Q: A tryptophan sits in a target loop just past a strand, among lysines and arginines. What protein is this?

A: A bacterial octanoyltransferase, paired here with a 94-residue minibinder. The structures and effects all come from prediction, with no binding measurements behind them.

Q: These are the sequences.

Target: MKWHLLRLGIVDYEQAHSLQKQILQDRIDNKCTDHLILLQHNPVITIGRGGDNKNIIVPQTVLDSFHIKVYEIERGGDVTYHGPGQLTGYPIIDLRNYKKDVHWYLRQLEETIIRFLSYYNIVGKRVSGLTGVWVDDEKIAAIGVAVKRWVTYHGFALNINPDLSHFKLINPCGITDKEVTSLVKILGFNVDMAEVEDKIVSAFSDIFNVEIGIYG

Starting binder: KKKKDDDDDDDDFNGKGSANAAFVFDFDNDPEAILKEIKELFRRLIKAMKKQKKKPSEELKEEIKDTIEMIQVMFQELVKVLEKQEKEEEKKKQ

Predicted starting complex, target first:
Amino acid sequence: MKWHLLRLGIVDYEQAHSLQKQILQDRIDNKCTDHLILLQHNPVITIGRGGDNKNIIVPQTVLDSFHIKVYEIERGGDVTYHGPGQLTGYPIIDLRNYKKDVHWYLRQLEETIIRFLSYYNIVGKRVSGLTGVWVDDEKIAAIGVAVKRWVTYHGFALNINPDLSHFKLINPCGITDKEVTSLVKILGFNVDMAEVEDKIVSAFSDIFNVEIGIYG
Amino acid sequence: KKKKDDDDDDDDFNGKGSANAAFVFDFDNDPEAILKEIKELFRRLIKAMKKQKKKPSEELKEEIKDTIEMIQVMFQELVKVLEKQEKEEEKKKQ
């Protein structure tokens, strides 16, 4: 099976959300193949279907001073942050061609990120009862998805080199004692986002046993 | 390492089991679409349970658990949709 790859750079949240919804509908209607969208966002806080805006722990005036918008959206999970230096991925996948099992899909996303980290000799782990990927008790990736007609949308956010201080504006997943980390913080040196994207694509290709590229 | 939460777990079964789950199903607030999919998941569950009884495997155990959890999430969504419809009906009477 083949996935069409989109690498979009930094995109405003609303524009990316509209694109996701268009590709989602096209995939539901069998007008396109499975997609992997890789991008970054301008600073934004999103609240998923399980979320509560009290997990934004600063006043609106503080968010306005950082120019951070807040959106309530379709995905699973609670509150999260996106911004430059965080790689966001939106796989738009028809699970009927793999397994009609959303827990399987979540495990595949986690495994993909764990495989990606292994290319840097970093051991990523799952934490029982929580979603995402962790390194030494610090969260490096958040995962939250939605499924419509067995086609996925939303996905993952992987911290490469974001401003980690922005995570102090929220209480992600209602857990107050967990810190966040990033690839650059762990490595102690910068990495090229384009190379990171190449490696995450390789991890997806291996874990899902698919070819990923630009077709057309 | 041992932690205590401040949550009451003994009686906390009010449909929040998957509220903070990493996934949701999007049915466009259509309760008939939800019921149709629940019916299909029950059919799959019964088939998997028959296979597990006949020839046990860890793969089938995982499939059964995943299917049950998806059914639970879909019932939670159904309840939300029906409650939303009830509130909208009450507003029309005003």

How do they meet?

A: The binder's strand pairs with the target's strand at V145 and V147, while its two helices face the target's K100 to R107 stretch and that tryptophan, W150.

Q: Assume A22S/E37M/K47R is introduced. The binder's loop residue A22 rests against target L106 and T131; in its first helix, E37 hydrogen-bonds to W150 and K47 has no lasting partner. Is binding predicted to drop?

A: Yes, it is predicted to drop. S22 adds a hydrogen bond to T131, M37 only leans on W150, and R47 stays free. The binder shifts and loses contacts with target L106 and R107, though no single mutation can be blamed.

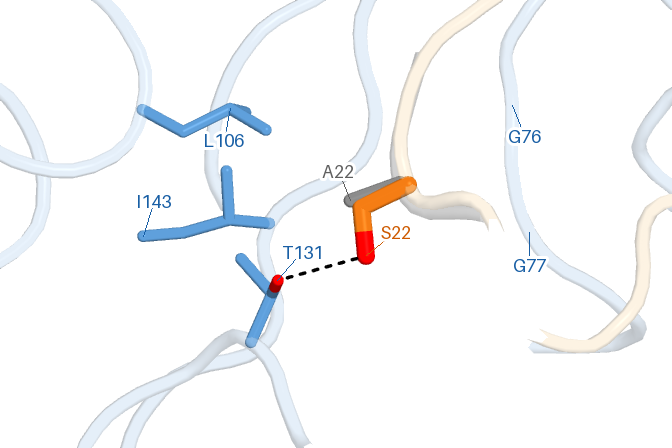
A22S near target L106 and T131, with the old side chain gray, the new one orange and target residues blue. These views use one predicted model apiece and draw its polar contacts as dashes; the description keeps to bonds found in a majority of the models.

Q: Is A21L/E37R/E69A predicted to bind better or worse than the starting design? Binder A21 bonds through its backbone to target G77, E37 to W150, and E69, in the second helix, to H103.

A: Far worse, by prediction, with no reliable placement of the binder. Losing both glutamates' hydrogen bonds and adding arginine near target lysine may contribute.

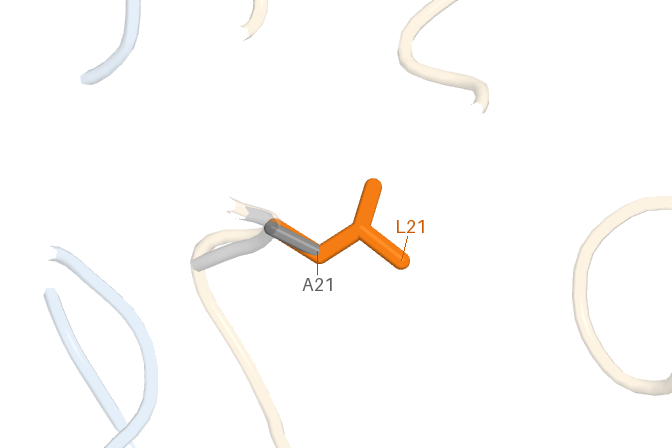
A21L, with no target residue near enough to draw.

Q: What is expected of F25H/D66S/E77D? The binder's strand residue F25 nestles against target V102, V147 and W150. In the second helix, D66 touches D101 and H103 and pairs with R107, while E77 pairs with R49.

A: Binding is expected to be much impaired. The binder docks differently, with H25 meeting K148 and Y153, S66 keeping only H103, and D77 unpartnered. Histidine probably suits the greasy patch poorly, but the salt bridges disappear too.

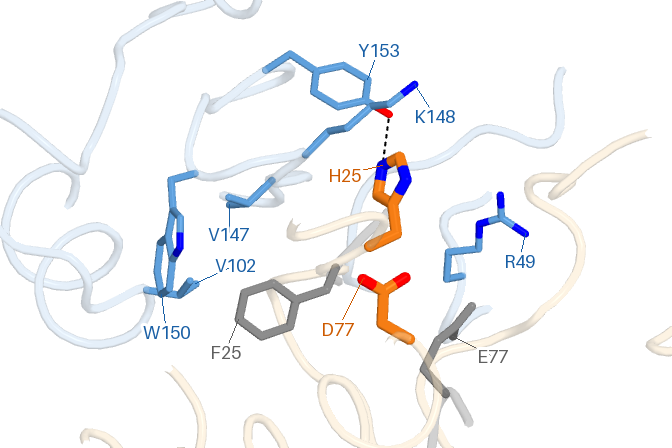
F25H and E77D with target R49, V102, V147 and W150.

Q: Is predicted binding preserved, improved or reduced following R44K/E62A/E77L? In the binder's first helix, R44 hydrogen-bonds to the backbone of target K100; in the second, E62 and E77 form salt bridges with R107 and R49.

A: Sharply reduced, in the prediction. The binder shifts, K44 pairs with target D101, and A62 and L77 find no partners. Keeping a positive charge at 44 apparently cannot offset these combined losses.

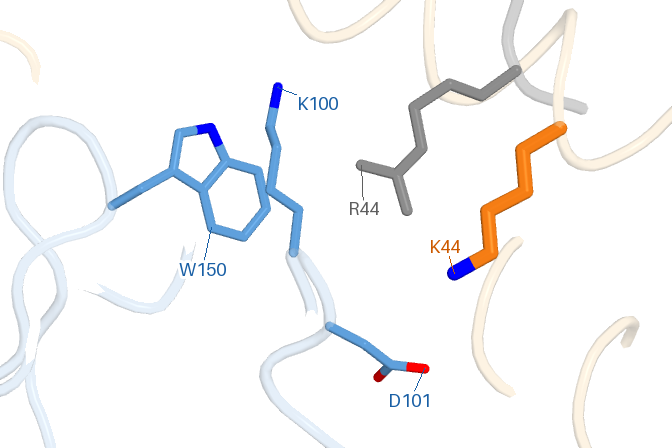
R44K beside target K100, D101 and W150.

Q: If we swap in R44A/E69R/M70F, is the binder expected to hold on differently? R44 and E69 bond to target K100 and H103, and M70, in the second helix, lies against D101, V102 and W150.

A: Yes, it is predicted to lose much of its hold, and no dependable arrangement emerges. Lost hydrogen bonds or crowding by the rigid ring could be responsible.

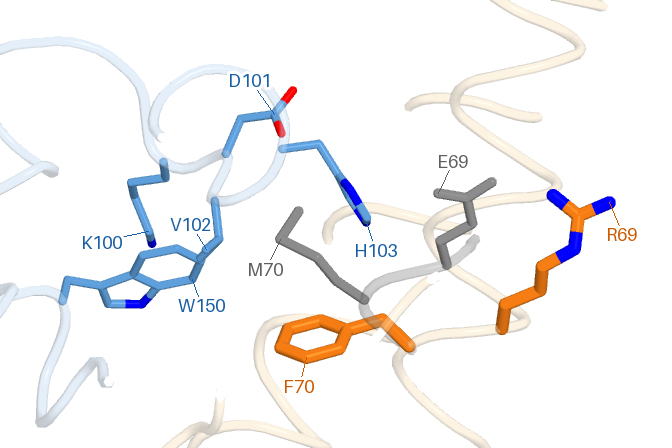
M70F and E69R near target V102, H103 and W150.

Q: Assume R44D alone, replacing the arginine that reaches target K100's backbone. Is binding predicted to fall?

A: Yes, steeply, and the model cannot settle on a placement. Aspartate might seem a good match for lysine, but it is short and cannot donate a hydrogen bond to a backbone carbonyl, which probably matters more.

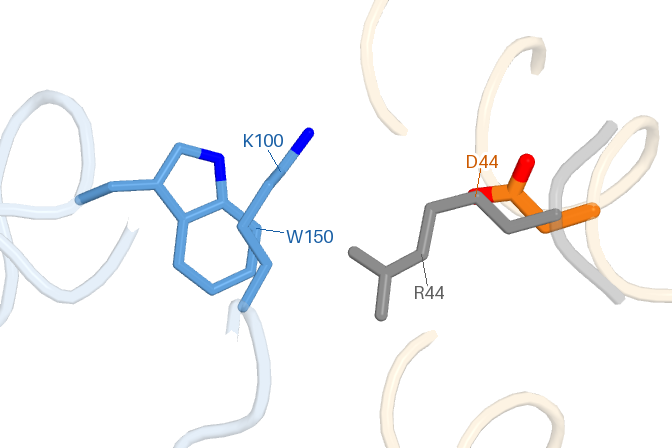
R44D with target K100 and W150.

Q: Would V24I/E62A/E77F be expected to bind better or worse? The binder's strand residue V24 touches target R49, R75 and A146, while E62 and E77 pair with R107 and R49.

A: Much worse than the starting design, as modelled. I24 keeps the strand pairing and also reaches E74, but both salt bridges go, and binder M70 leaves W150. The lost charge pairs may contribute, though neither is tested alone.

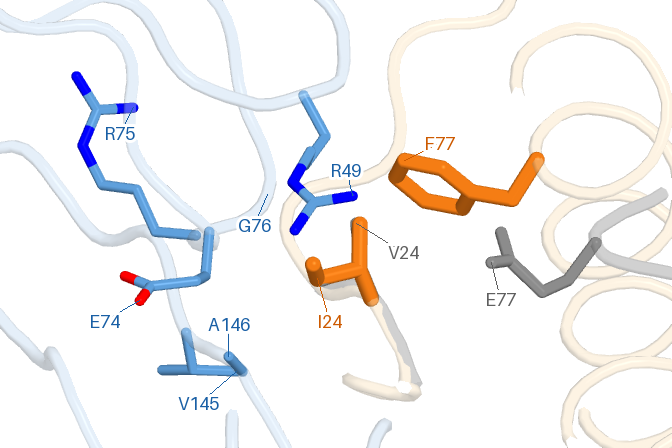
V24I and E77F near target R49, E74, R75 and A146.

Q: What is the expected outcome of R44Y, again at the helix position that bonds to target K100?

A: Binding is predicted to be severely impaired. The binder adopts another orientation, with Y44 making no lasting contact. Size alone does not seem to replace arginine's flexible reach and hydrogen-bonding tip.

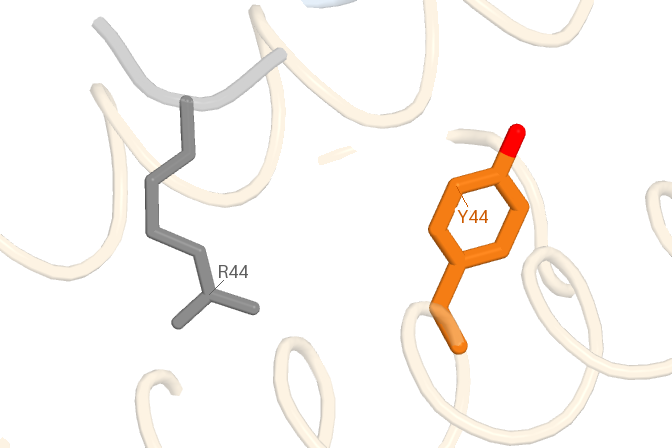
R44Y, with the old binder overlaid on the new pose and no target residue near enough to draw.

Q: Is modelled binding preserved, improved or reduced with V24Y/E37M/L41M? Binder V24 touches target R49, R75 and A146, E37 bonds to W150, and L41 in the first helix has no regular partner.

A: Predicted to be preserved, so the starting design remains the best so far. The binder shifts, with Y24 against R49 and E74, M37 against W150, and M41 free. The strand pairing survives, and E37's hydrogen bond appears dispensable in this combination.

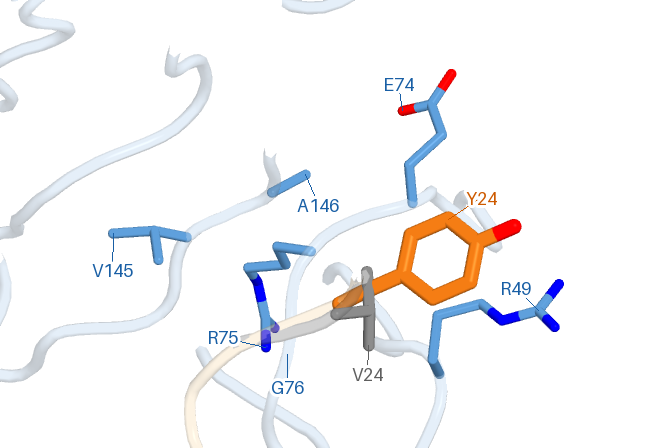
V24Y near target R49, E74 and R75.

Q: If we swap in D66Y, does the predicted hold change? Binder D66 pairs with target R107 and touches H103 and the like-charged D101.

A: Yes, it weakens greatly in the prediction. Y66 keeps D101 and H103 and bonds to V102's backbone, but the salt bridge goes, as does binder E37's bond to W150. The bulky ring may unsettle neighboring contacts.

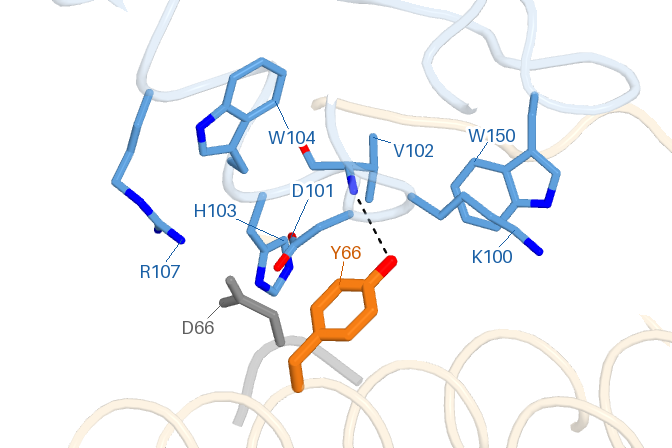
D66Y among target D101, V102, H103 and R107.

Q: Assume D26E is introduced. This binder strand residue pairs with target V147's backbone, touches K148 and hydrogen-bonds to Y153. Is binding predicted to drop?

A: No, it is predicted to rise, making this the best design so far. E26 keeps those contacts, leans on Y153 and adds a backbone bond to R149. Binder F27 and D30 also engage R149, though F23 leaves L106. The extra methylene probably lets the strand pair further along while still reaching Y153.

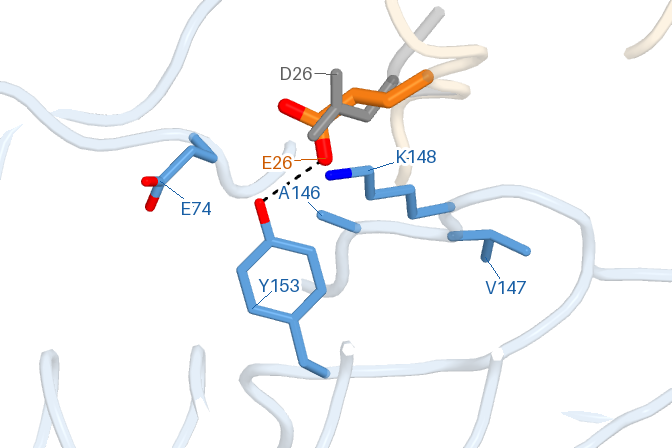
D26E beside target V147, K148 and Y153.

Q: With E26 carried forward, is F27V predicted to bind better or worse? F27, in the binder loop after the strand, lies against target R149 and bonds to it through the backbone.

A: Far worse, according to the model. V27 loses R149, as does E26's backbone, and binder D28 parts from K148. A broad ring probably supports the arginine in a way that small, branched valine cannot.

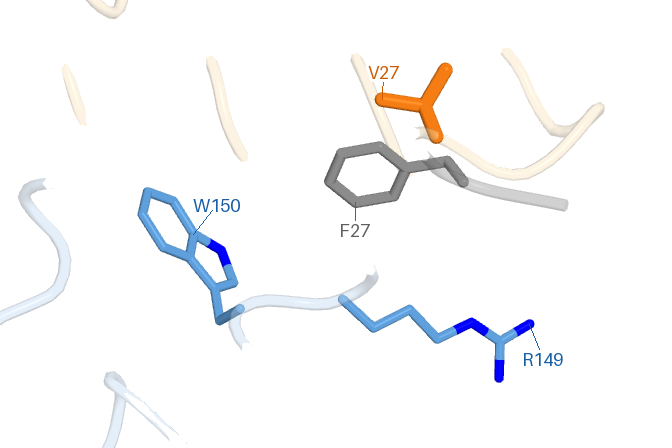
F27V near target R149 and W150.

Q: What is expected of A21I/F23Y/V24T against the best design so far? Binder A21 bonds to target G77; on the strand, F23 touches V102 and H103, and V24 touches R49, R75 and A146.

A: Binding is expected to improve, and these mutations are carried forward with E26. I21 keeps its backbone bond, Y23 adds a hydrogen bond to H103, and T24 adds one to E74's backbone while leaving R75 and A146. Hydroxyls on similarly shaped side chains plausibly suit these polar neighbors, but the credit cannot be divided.

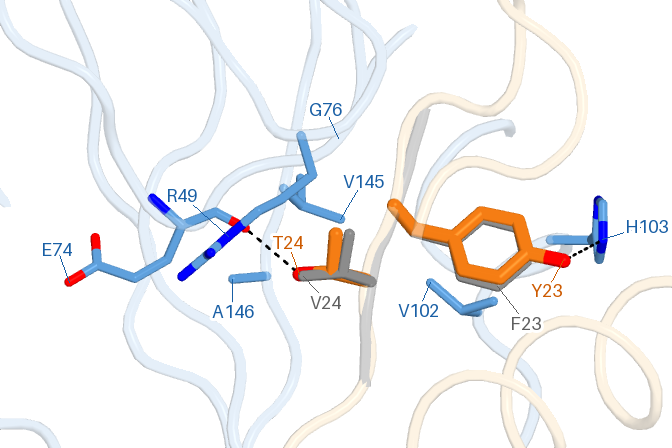
V24T and F23Y with target R49, E74, V102 and H103.

Q: Is computed binding preserved, improved or reduced following T24H/M74A/K80Y? Binder T24 bonds to target E74 and touches R49; in the second helix, M74 rests on W150 and K80 sits near the like-charged R49.

A: Greatly reduced, by prediction. H24 bonds to R49 instead of E74, Y80 only grazes R49, and A74 falls short of W150. Binder F27 and D30 also release R149. Lost tryptophan packing is one possible cause among these changes.

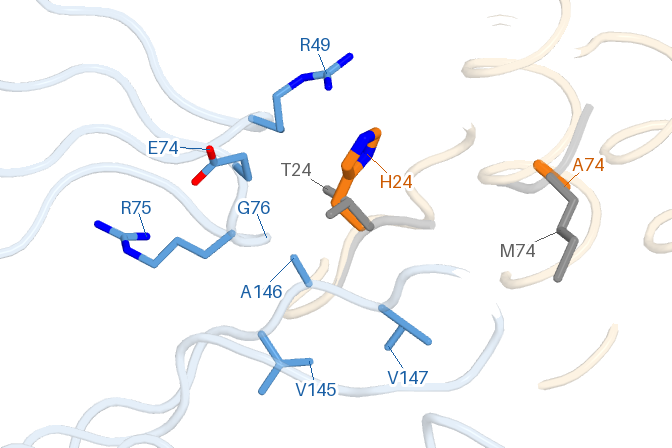
T24H and M74A, with target residues including R49, E74 and R75.

Q: If we swap in D66N, is the modelled hold any different? In the best design so far, binder D66 touches only target H103.

A: Not really; it is predicted to stay about the same, and D66 is retained. N66 keeps that contact and adds a hydrogen bond to H103. With no salt bridge left to lose, a neutral residue of similar size seems acceptable.

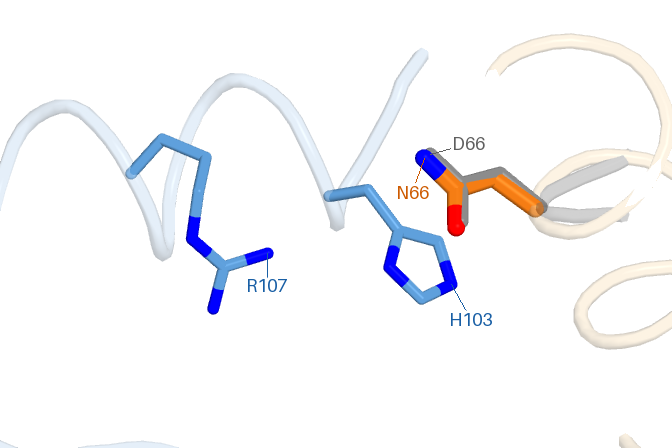
D66N near target H103 and R107.

Q: Assume R44Y is introduced into this background, where binder R44 bonds to target K100's backbone and pairs with D101. Is binding predicted to drop?

A: Yes, by a large margin. Y44 again finds no partner. Salt bridges form elsewhere with target R107 and K99, but binder E26 loses Y153 and F27 loses its bond to R149. The arginine seems to help position the whole binder.

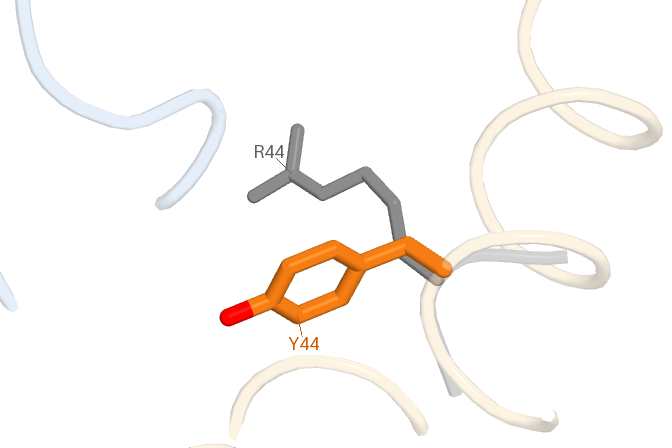
R44Y, with the old binder overlaid on the new pose and no target residue within drawing range.

Q: Which design comes out best overall?

A: The one carrying A21I/F23Y/V24T/D26E, which has a confidently modelled interface and is predicted to bind better than the start.

Final binder: KKKKDDDDDDDDFNGKGSANIAYTFEFDNDPEAILKEIKELFRRLIKAMKKQKKKPSEELKEEIKDTIEMIQVMFQELVKVLEKQEKEEEKKKQ

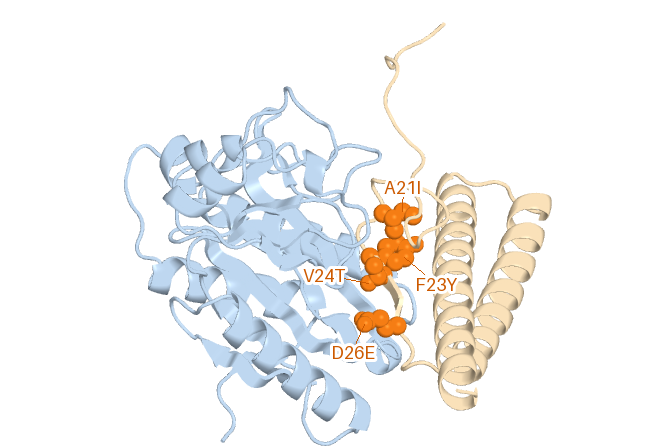
The final complex, target pale blue and binder pale orange, with changed side chains as orange spheres.

Q: What does this target want from a binder?

A: The predictions favor a strand paired with target V145 and V147 and extended to R149, with glutamate at binder position 26, phenylalanine at 27, and acidic D28 and D30 facing K148 and R149. They favor arginine at 44 to meet K100's backbone and D101. Tyrosine at 23 and threonine at 24 are favored as a set with I21. The best design also covers target V102 and W150 with hydrophobic F25, M70 and M74, although their individual contributions remain uncertain.

Position 66 accepts aspartate or asparagine beside H103. The predictions argue against tyrosine there, against valine at 27, and against replacing R44, since every variant that does so fares far worse.